# Mutational analysis of a minibinder designed against an Ltp family lipoprotein

The target was an Ltp family lipoprotein from Lysinibacillus, possibly a single domain of the full protein. Its binding site combined helical surfaces rich in methionine, tyrosine and glutamine with loops bearing histidine, glycine and charged residues. All structures and affinities described here were predicted computationally, and none was measured.

Target sequence: MENAPREHKLALQKAEQYAEMMSMSKAGIYDQLISEHGEKFPTDAAQFAIDNIVFDWKANALAKAEQYAEMMSMSNQAIYEQLISQHGEKFTAEEAQYAIDNLK

Starting binder sequence: MREKVEMLLARIVVVMDKIAKKDPSFKEFFEKMEEKLEEVAEKNPSEEVFKEFLKMFMILSDLMEAVDKGDEEKIEKLKKELEDVLEVLEKFL

Predicted complex (target, then binder):
Amino acid sequence: MENAPREHKLALQKAEQYAEMMSMSKAGIYDQLISEHGEKFPTDAAQFAIDNIVFDWKANALAKAEQYAEMMSMSNQAIYEQLISQHGEKFTAEEAQYAIDNLK
Amino acid sequence: MREKVEMLLARIVVVMDKIAKKDPSFKEFFEKMEEKLEEVAEKNPSEEVFKEFLKMFMILSDLMEAVDKGDEEKIEKLKKELEDVLEVLEKFL
């Protein structure tokens, strides 16, 4: 019987928490998991988490877009750019476009 | 709401670390900023604080890009925006 290492299971659990509570992108969660001032998981554990998490990333992009629209009064273009920013939310272009198309 | 504010603070800290690794001149400023953010999050984990933290996260994302590009004018503007958010946050202490 094959068993995932404890840190792999913990990384997946944390990834699910970020996806659920913070409406984060898959790539943004990876960054948070491995960061020295973040969760500090080994990269193999973080990769395991990303490879195994099941979540609706388009729904998260939309939820995050709604948050920016409501809280920051941002234009659709500004929201799109923040959603795909490699220093920001790190959603894919497809996910961000879905969010903009379904906003409001 | 306390948990969401704390998790967003954790995201902010990660971005601050990335910026400080690229440009160490930010290290002292971010250390002081982090202390204040932690104090605010402890004392007032509210939706209003969450909104200011989200604004700060967005500004920090832009700041990292400006630092990557060496855009000194934008760096100065974004630092001022961070200071303005910090002033707003002090009202929640």

The 93-residue binder approached the site with helices 1 and 3. Helix 1 ran from the target's M21 and M22 toward its H37 loop, while helix 3 crossed the target's Q67, Y68, M71 and M72 and continued to its H87 loop. Mutations always refer to the binder. Each design was made from, and compared with, the best one so far, called the working design, which was initially the starting sequence.

## A binder loop and the target's histidine loops

N44S left predicted affinity essentially unchanged. Position 44 lay in a binder loop, where neither asparagine nor the smaller serine made steady contact with the target. The mutation was not kept.

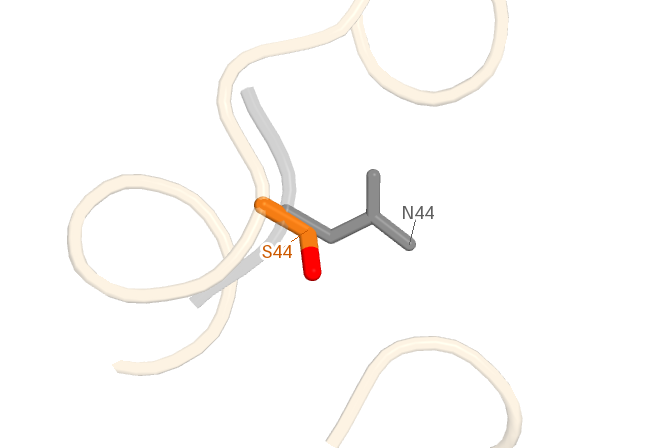
The N44S site, with no target residue near enough to draw; close-ups show old side chains in gray, new ones in orange and target residues in blue. Dashes in these pictures mark polar contacts in a single prediction; a bond that most other predictions lack is treated as absent in the text.

With K4W/S61H, predicted affinity fell sharply, and the pair was discarded. On helix 1, tryptophan lay against the target's M21 and M22, which lysine had only grazed. On helix 3, histidine preserved serine's hydrogen bond to the backbone of target H87, added one to Q82 and pressed against H87 and G88. However, binder L8, V13 and F57 lost their contacts with target M22, H37 and G88, respectively. The larger side chains may have disturbed the surrounding fit, though neither was tested alone.

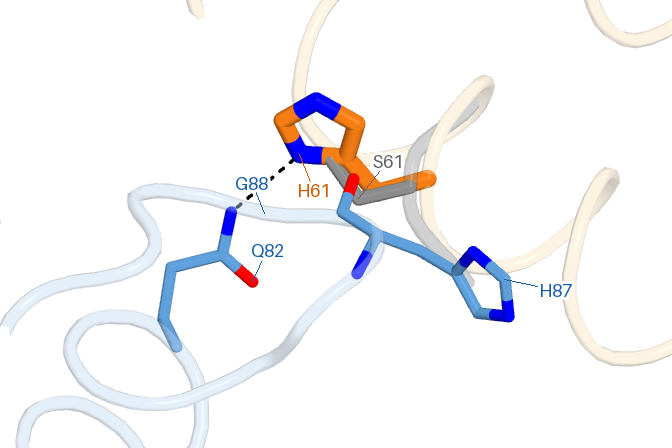
S61H with target Q82, H87 and G88.

V13Q/D17N made little difference to predicted affinity and was not retained. Both helix 1 positions faced target H37. Glutamine largely gave up valine's contact with it, whereas asparagine kept aspartate's hydrogen bond and removed a negative charge near target E36. These effects may have offset each other, or both may have been minor.

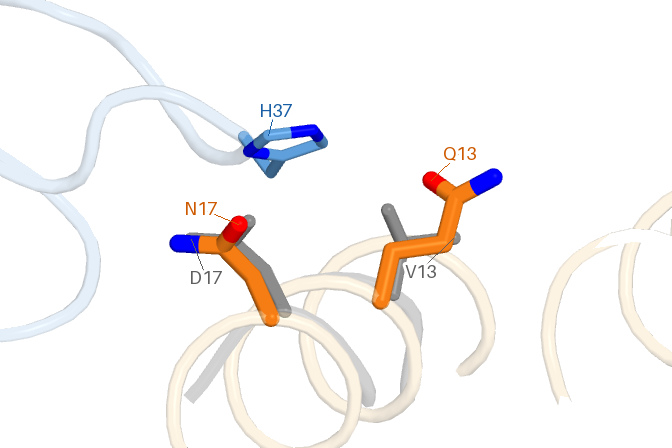
D17N and V13Q with target H37.

Predicted affinity fell for F57Y/D68Q, on helix 3. Tyrosine stayed against target G88 and added a hydrogen bond to its backbone, and glutamine still hydrogen-bonded to target H87 as aspartate had. The contacts did not explain the decline, and the starting sequence remained the working design.

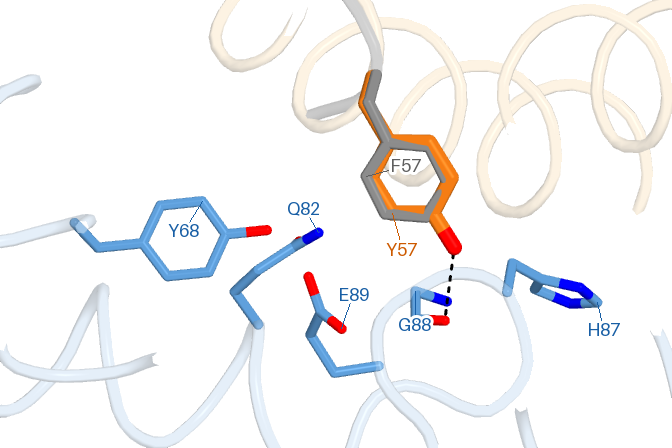
F57Y with target Y68, Q82, H87, G88 and E89.

## The middle of the interface

L54F produced no appreciable change in predicted affinity and was set aside. The leucine on helix 3 had rested against target Q67 and Y68, and the larger phenylalanine also reached K64, M71 and M72. Meanwhile, the binder's neighboring F50 lost contact with target M22 and Q67, suggesting that the ring redistributed the packing without improving it.

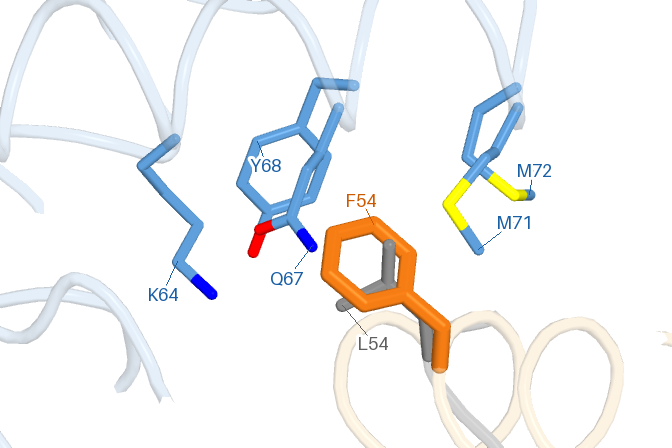
L54F with target K64, Q67, Y68, M71 and M72.

A10L/R11L caused a steep fall in predicted affinity and was rejected. On helix 1, the backbone of A10 had hydrogen-bonded to target Q32, while R11 had lain along target M24 and formed a salt bridge with E89, despite the nearby positive charge of K64. The variant could not be placed reliably on the target, so its contacts were unknown. Leucine cannot form that salt bridge, but added bulk at position 10 may also have contributed.

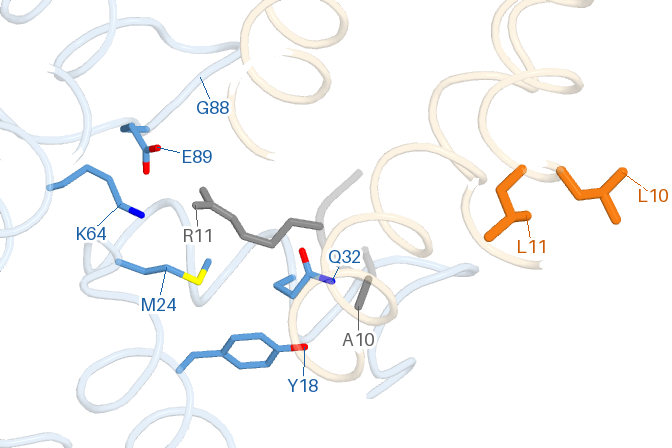
R11L and A10L, superimposed on the working design's pose, with target Y18, M24, Q32, K64, G88 and E89.

R11Y alone also lowered predicted affinity greatly and was dropped. Again the binder's placement was uncertain. A rigid, neutral ring was probably a poor substitute for a flexible side chain that could both lie along target M24 and deliver a positive charge to E89.

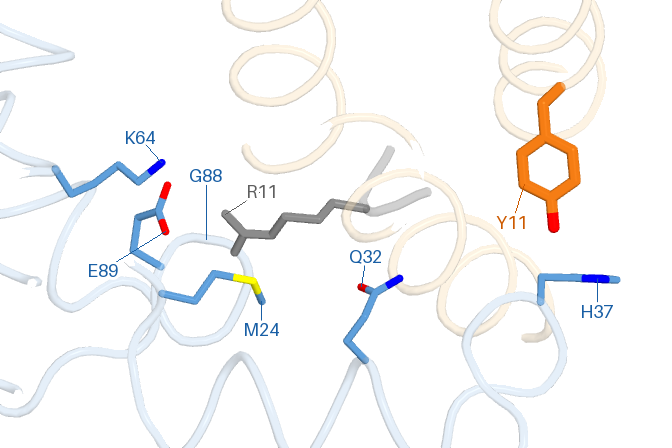
R11Y, superimposed on the working design's pose, with target M24, Q32, H37, K64, G88 and E89.

For V14H/S61L, predicted affinity dropped far below that of the working design, which therefore stood. On helix 1, histidine kept valine's contacts with target Q32 and S35 and added a hydrogen bond to S35. Leucine at 61 touched target G88 but could not make serine's hydrogen bond to the H87 backbone. The binder also lost the hydrogen bond from its E3 to target Q17, the salt bridge from its K18 to D31, and the contact of its F57 with G88. As with K4W/S61H, this suggested crowding, without showing which mutation was responsible.

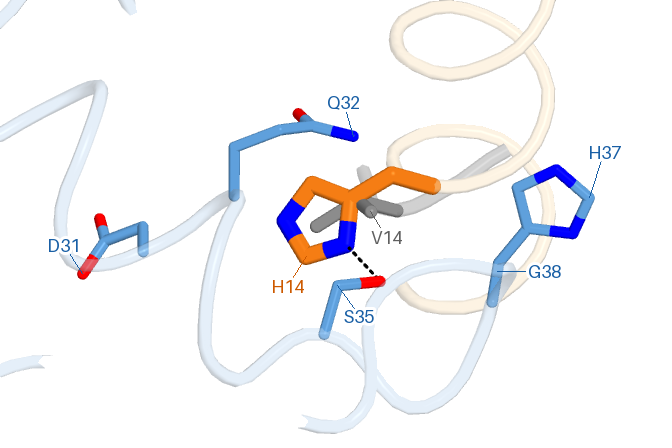
V14H with target D31, Q32, S35, H37 and G38.

## Helix 3 along the target's H87 loop

M64D raised predicted affinity and was carried into the working design. Methionine had simply rested against target H87, whereas aspartate both touched it and hydrogen-bonded to it. Binder E65 and D68 also settled against this histidine. A short carboxylate is a good partner for an imidazole NH, and it plausibly helped seat this stretch of helix 3.

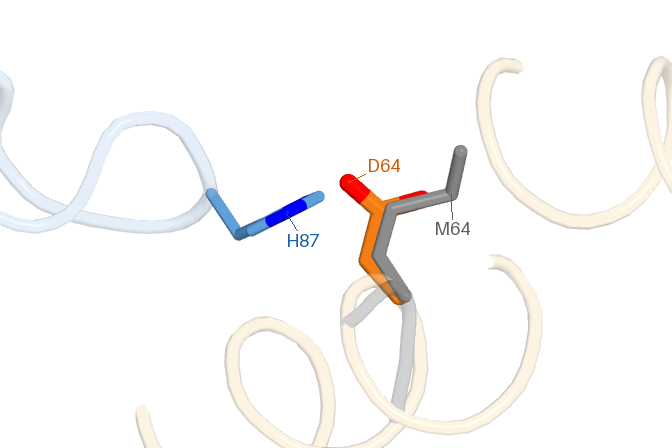
M64D with target H87.

Adding E47H/S61P made predicted affinity fall steeply, so neither mutation was kept. Both glutamate and histidine at 47, on helix 3, only brushed target M71. In the working design, S61 hydrogen-bonded to target Q82 and the H87 backbone. Proline lay against H87 and G88 but made neither bond, and binder D68 lost its packing against H87. Because proline also tends to distort helices, S61P was the likelier cause, although it was not isolated.

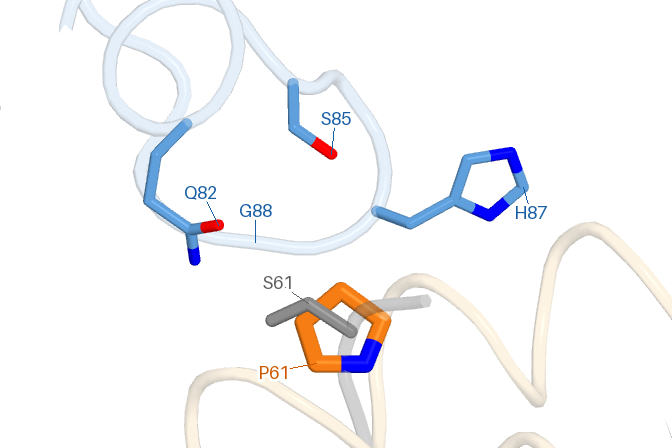
S61P with target Q82, S85, H87 and G88.

## Helix 1 facing the target's loops

Predicted affinity rose with V15L/D17G, which joined M64D in the working design. Valine at 15 had made no steady target contact, and leucine only just reached target H87. Glycine gave up aspartate's hydrogen bond and most of its contact with target H37, and the salt bridge between binder K21 and target E36 disappeared. The contacts offered no clear reason for the gain, but indicated that these polar interactions were dispensable.

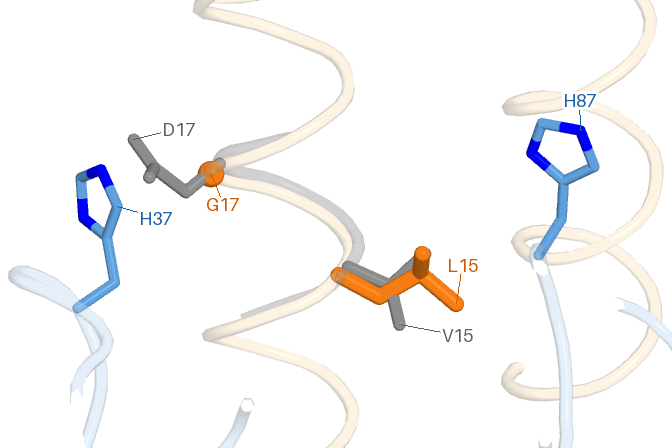
D17G and V15L with target H37 and H87.

R11A reduced predicted affinity and was not adopted. Alanine made only glancing contact with target Q32, abandoning both M24 and the E89 salt bridge. Removing the charge beside target K64 evidently did not compensate. The fall was milder than with tyrosine, perhaps because alanine removed useful interactions without introducing an ill-fitting ring.

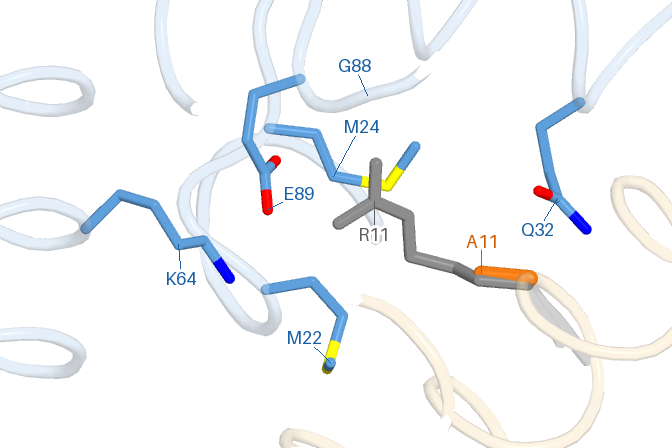
R11A with target M22, M24, Q32, K64, G88 and E89.

A large fall in predicted affinity followed R11H/E65Q, which was also discarded. Histidine retained contact with target M24 and hydrogen-bonded to Q32, but made no salt bridge to E89. The bridge between binder K18 and target D31 was lost as well. On helix 3, glutamine at 65 lay against target H87 as glutamate had. The other substitutions at 11 pointed to the loss of arginine as the main cause, though E65Q could have contributed.

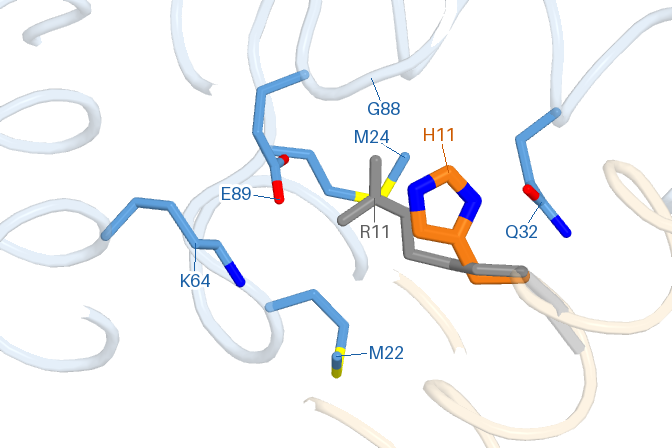
R11H with target M22, M24, Q32, K64, G88 and E89.

## The methionine patches and the interface rim

With M58L/D62Y on helix 3, predicted affinity rose, and both mutations entered the working design. Methionine at 58 had contacted target Y68, M72 and M74, whereas leucine contacted M72, M74 and Q82. Tyrosine at 62 skimmed M74 and Q82, where aspartate had made no steady contact. On helix 1, binder K4 and R11 gained contact with target M22 as L8 lost it. Leucine, being less flexible than methionine and favorable in helices, may have suited this nonpolar patch, but the mutations were introduced together.

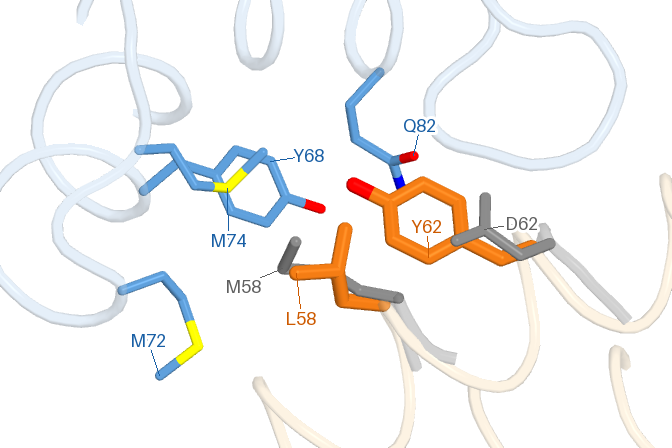
M58L and D62Y with target Y68, M72, M74 and Q82.

The helix 1 charge swap E3K/K21E left predicted affinity about level and was not kept. Lysine at 3 lay against target M21 just as glutamate had, suggesting that this contact depended little on charge. At 21, where lysine no longer had a steady partner, glutamate hydrogen-bonded to target H37 but brought a like charge close to E36, possibly canceling any benefit.

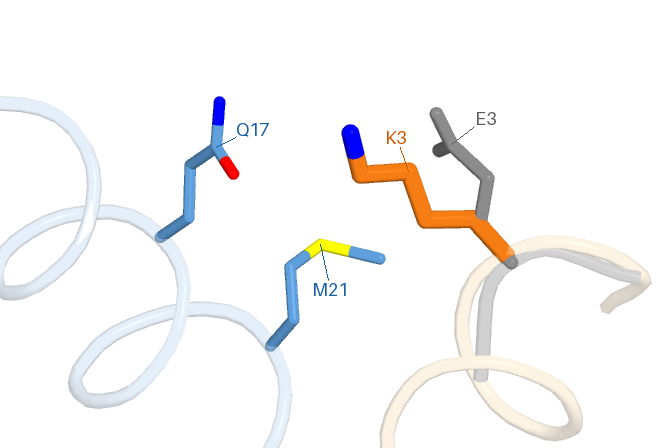
E3K with target Q17 and M21.

Predicted affinity held steady with K18I, which was not carried forward. On helix 1, lysine had formed a salt bridge with target D31 while sitting near the positive K90, and isoleucine made no lasting target contact. With attraction and repulsion removed together, the lysine appeared to have offered little net benefit.

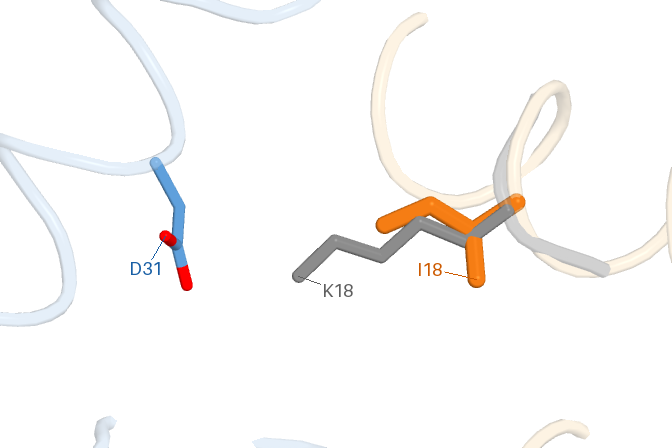
K18I with target D31.

E47P/Y62N likewise had no clear effect on predicted affinity, and the working design was retained. The light contacts of E47 with target M71, and of Y62 with M74 and Q82, both vanished. This tolerance suggested that the two helix 3 positions were peripheral, and that the earlier gain owed more to L58 or to removing D62 than to the tyrosine ring.

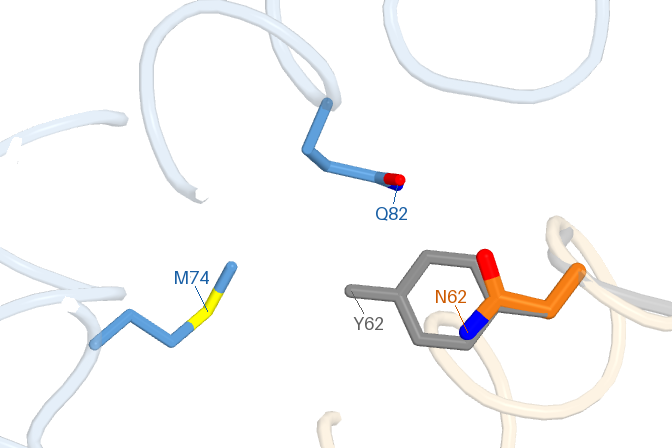
Y62N with target M74 and Q82.

## The overall interface

The best design carried V15L/D17G/M58L/D62Y/M64D. Its predicted affinity was far above that of the starting binder, and its interface was modelled with confidence.

Final binder sequence: MREKVEMLLARIVVLMGKIAKKDPSFKEFFEKMEEKLEEVAEKNPSEEVFKEFLKMFLILSYLDEAVDKGDEEKIEKLKKELEDVLEVLEKFL

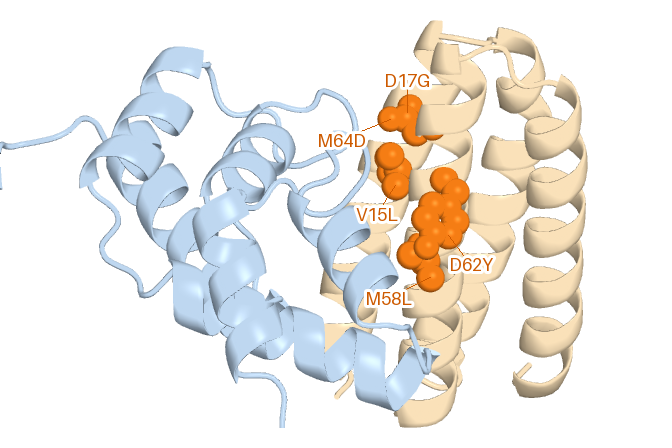
The final complex, with the target in pale blue, the binder in pale orange and side chains that differ from the start as orange spheres.

The predictions favored a binder that covered the target's methionine-rich surfaces with nonpolar side chains. Binder M7 lay over target Q17, Y18, M21 and M22, while F50, L54 and L58, aided by K51 and K55, covered Q67, Y68, M71, M72 and M74. A larger ring at 54 added nothing.

The favored polar contacts were specific: arginine at binder position 11 to span target M24 and pair with E89, a small serine at 61 to hydrogen-bond to Q82 and the H87 backbone, and aspartate at 64 to engage H87. Binder positions 3, 13, 17, 18, 21, 44, 47 and 62 appeared more permissive.

The predictions argued against replacing R11 and, with the caveat that these were always paired mutations, against bulky residues or proline at 61. Designs with larger side chains at 4, 10 or 14, or with F57Y/D68Q, also fared worse. An added contact or hydrogen bond was not in itself enough to raise predicted affinity.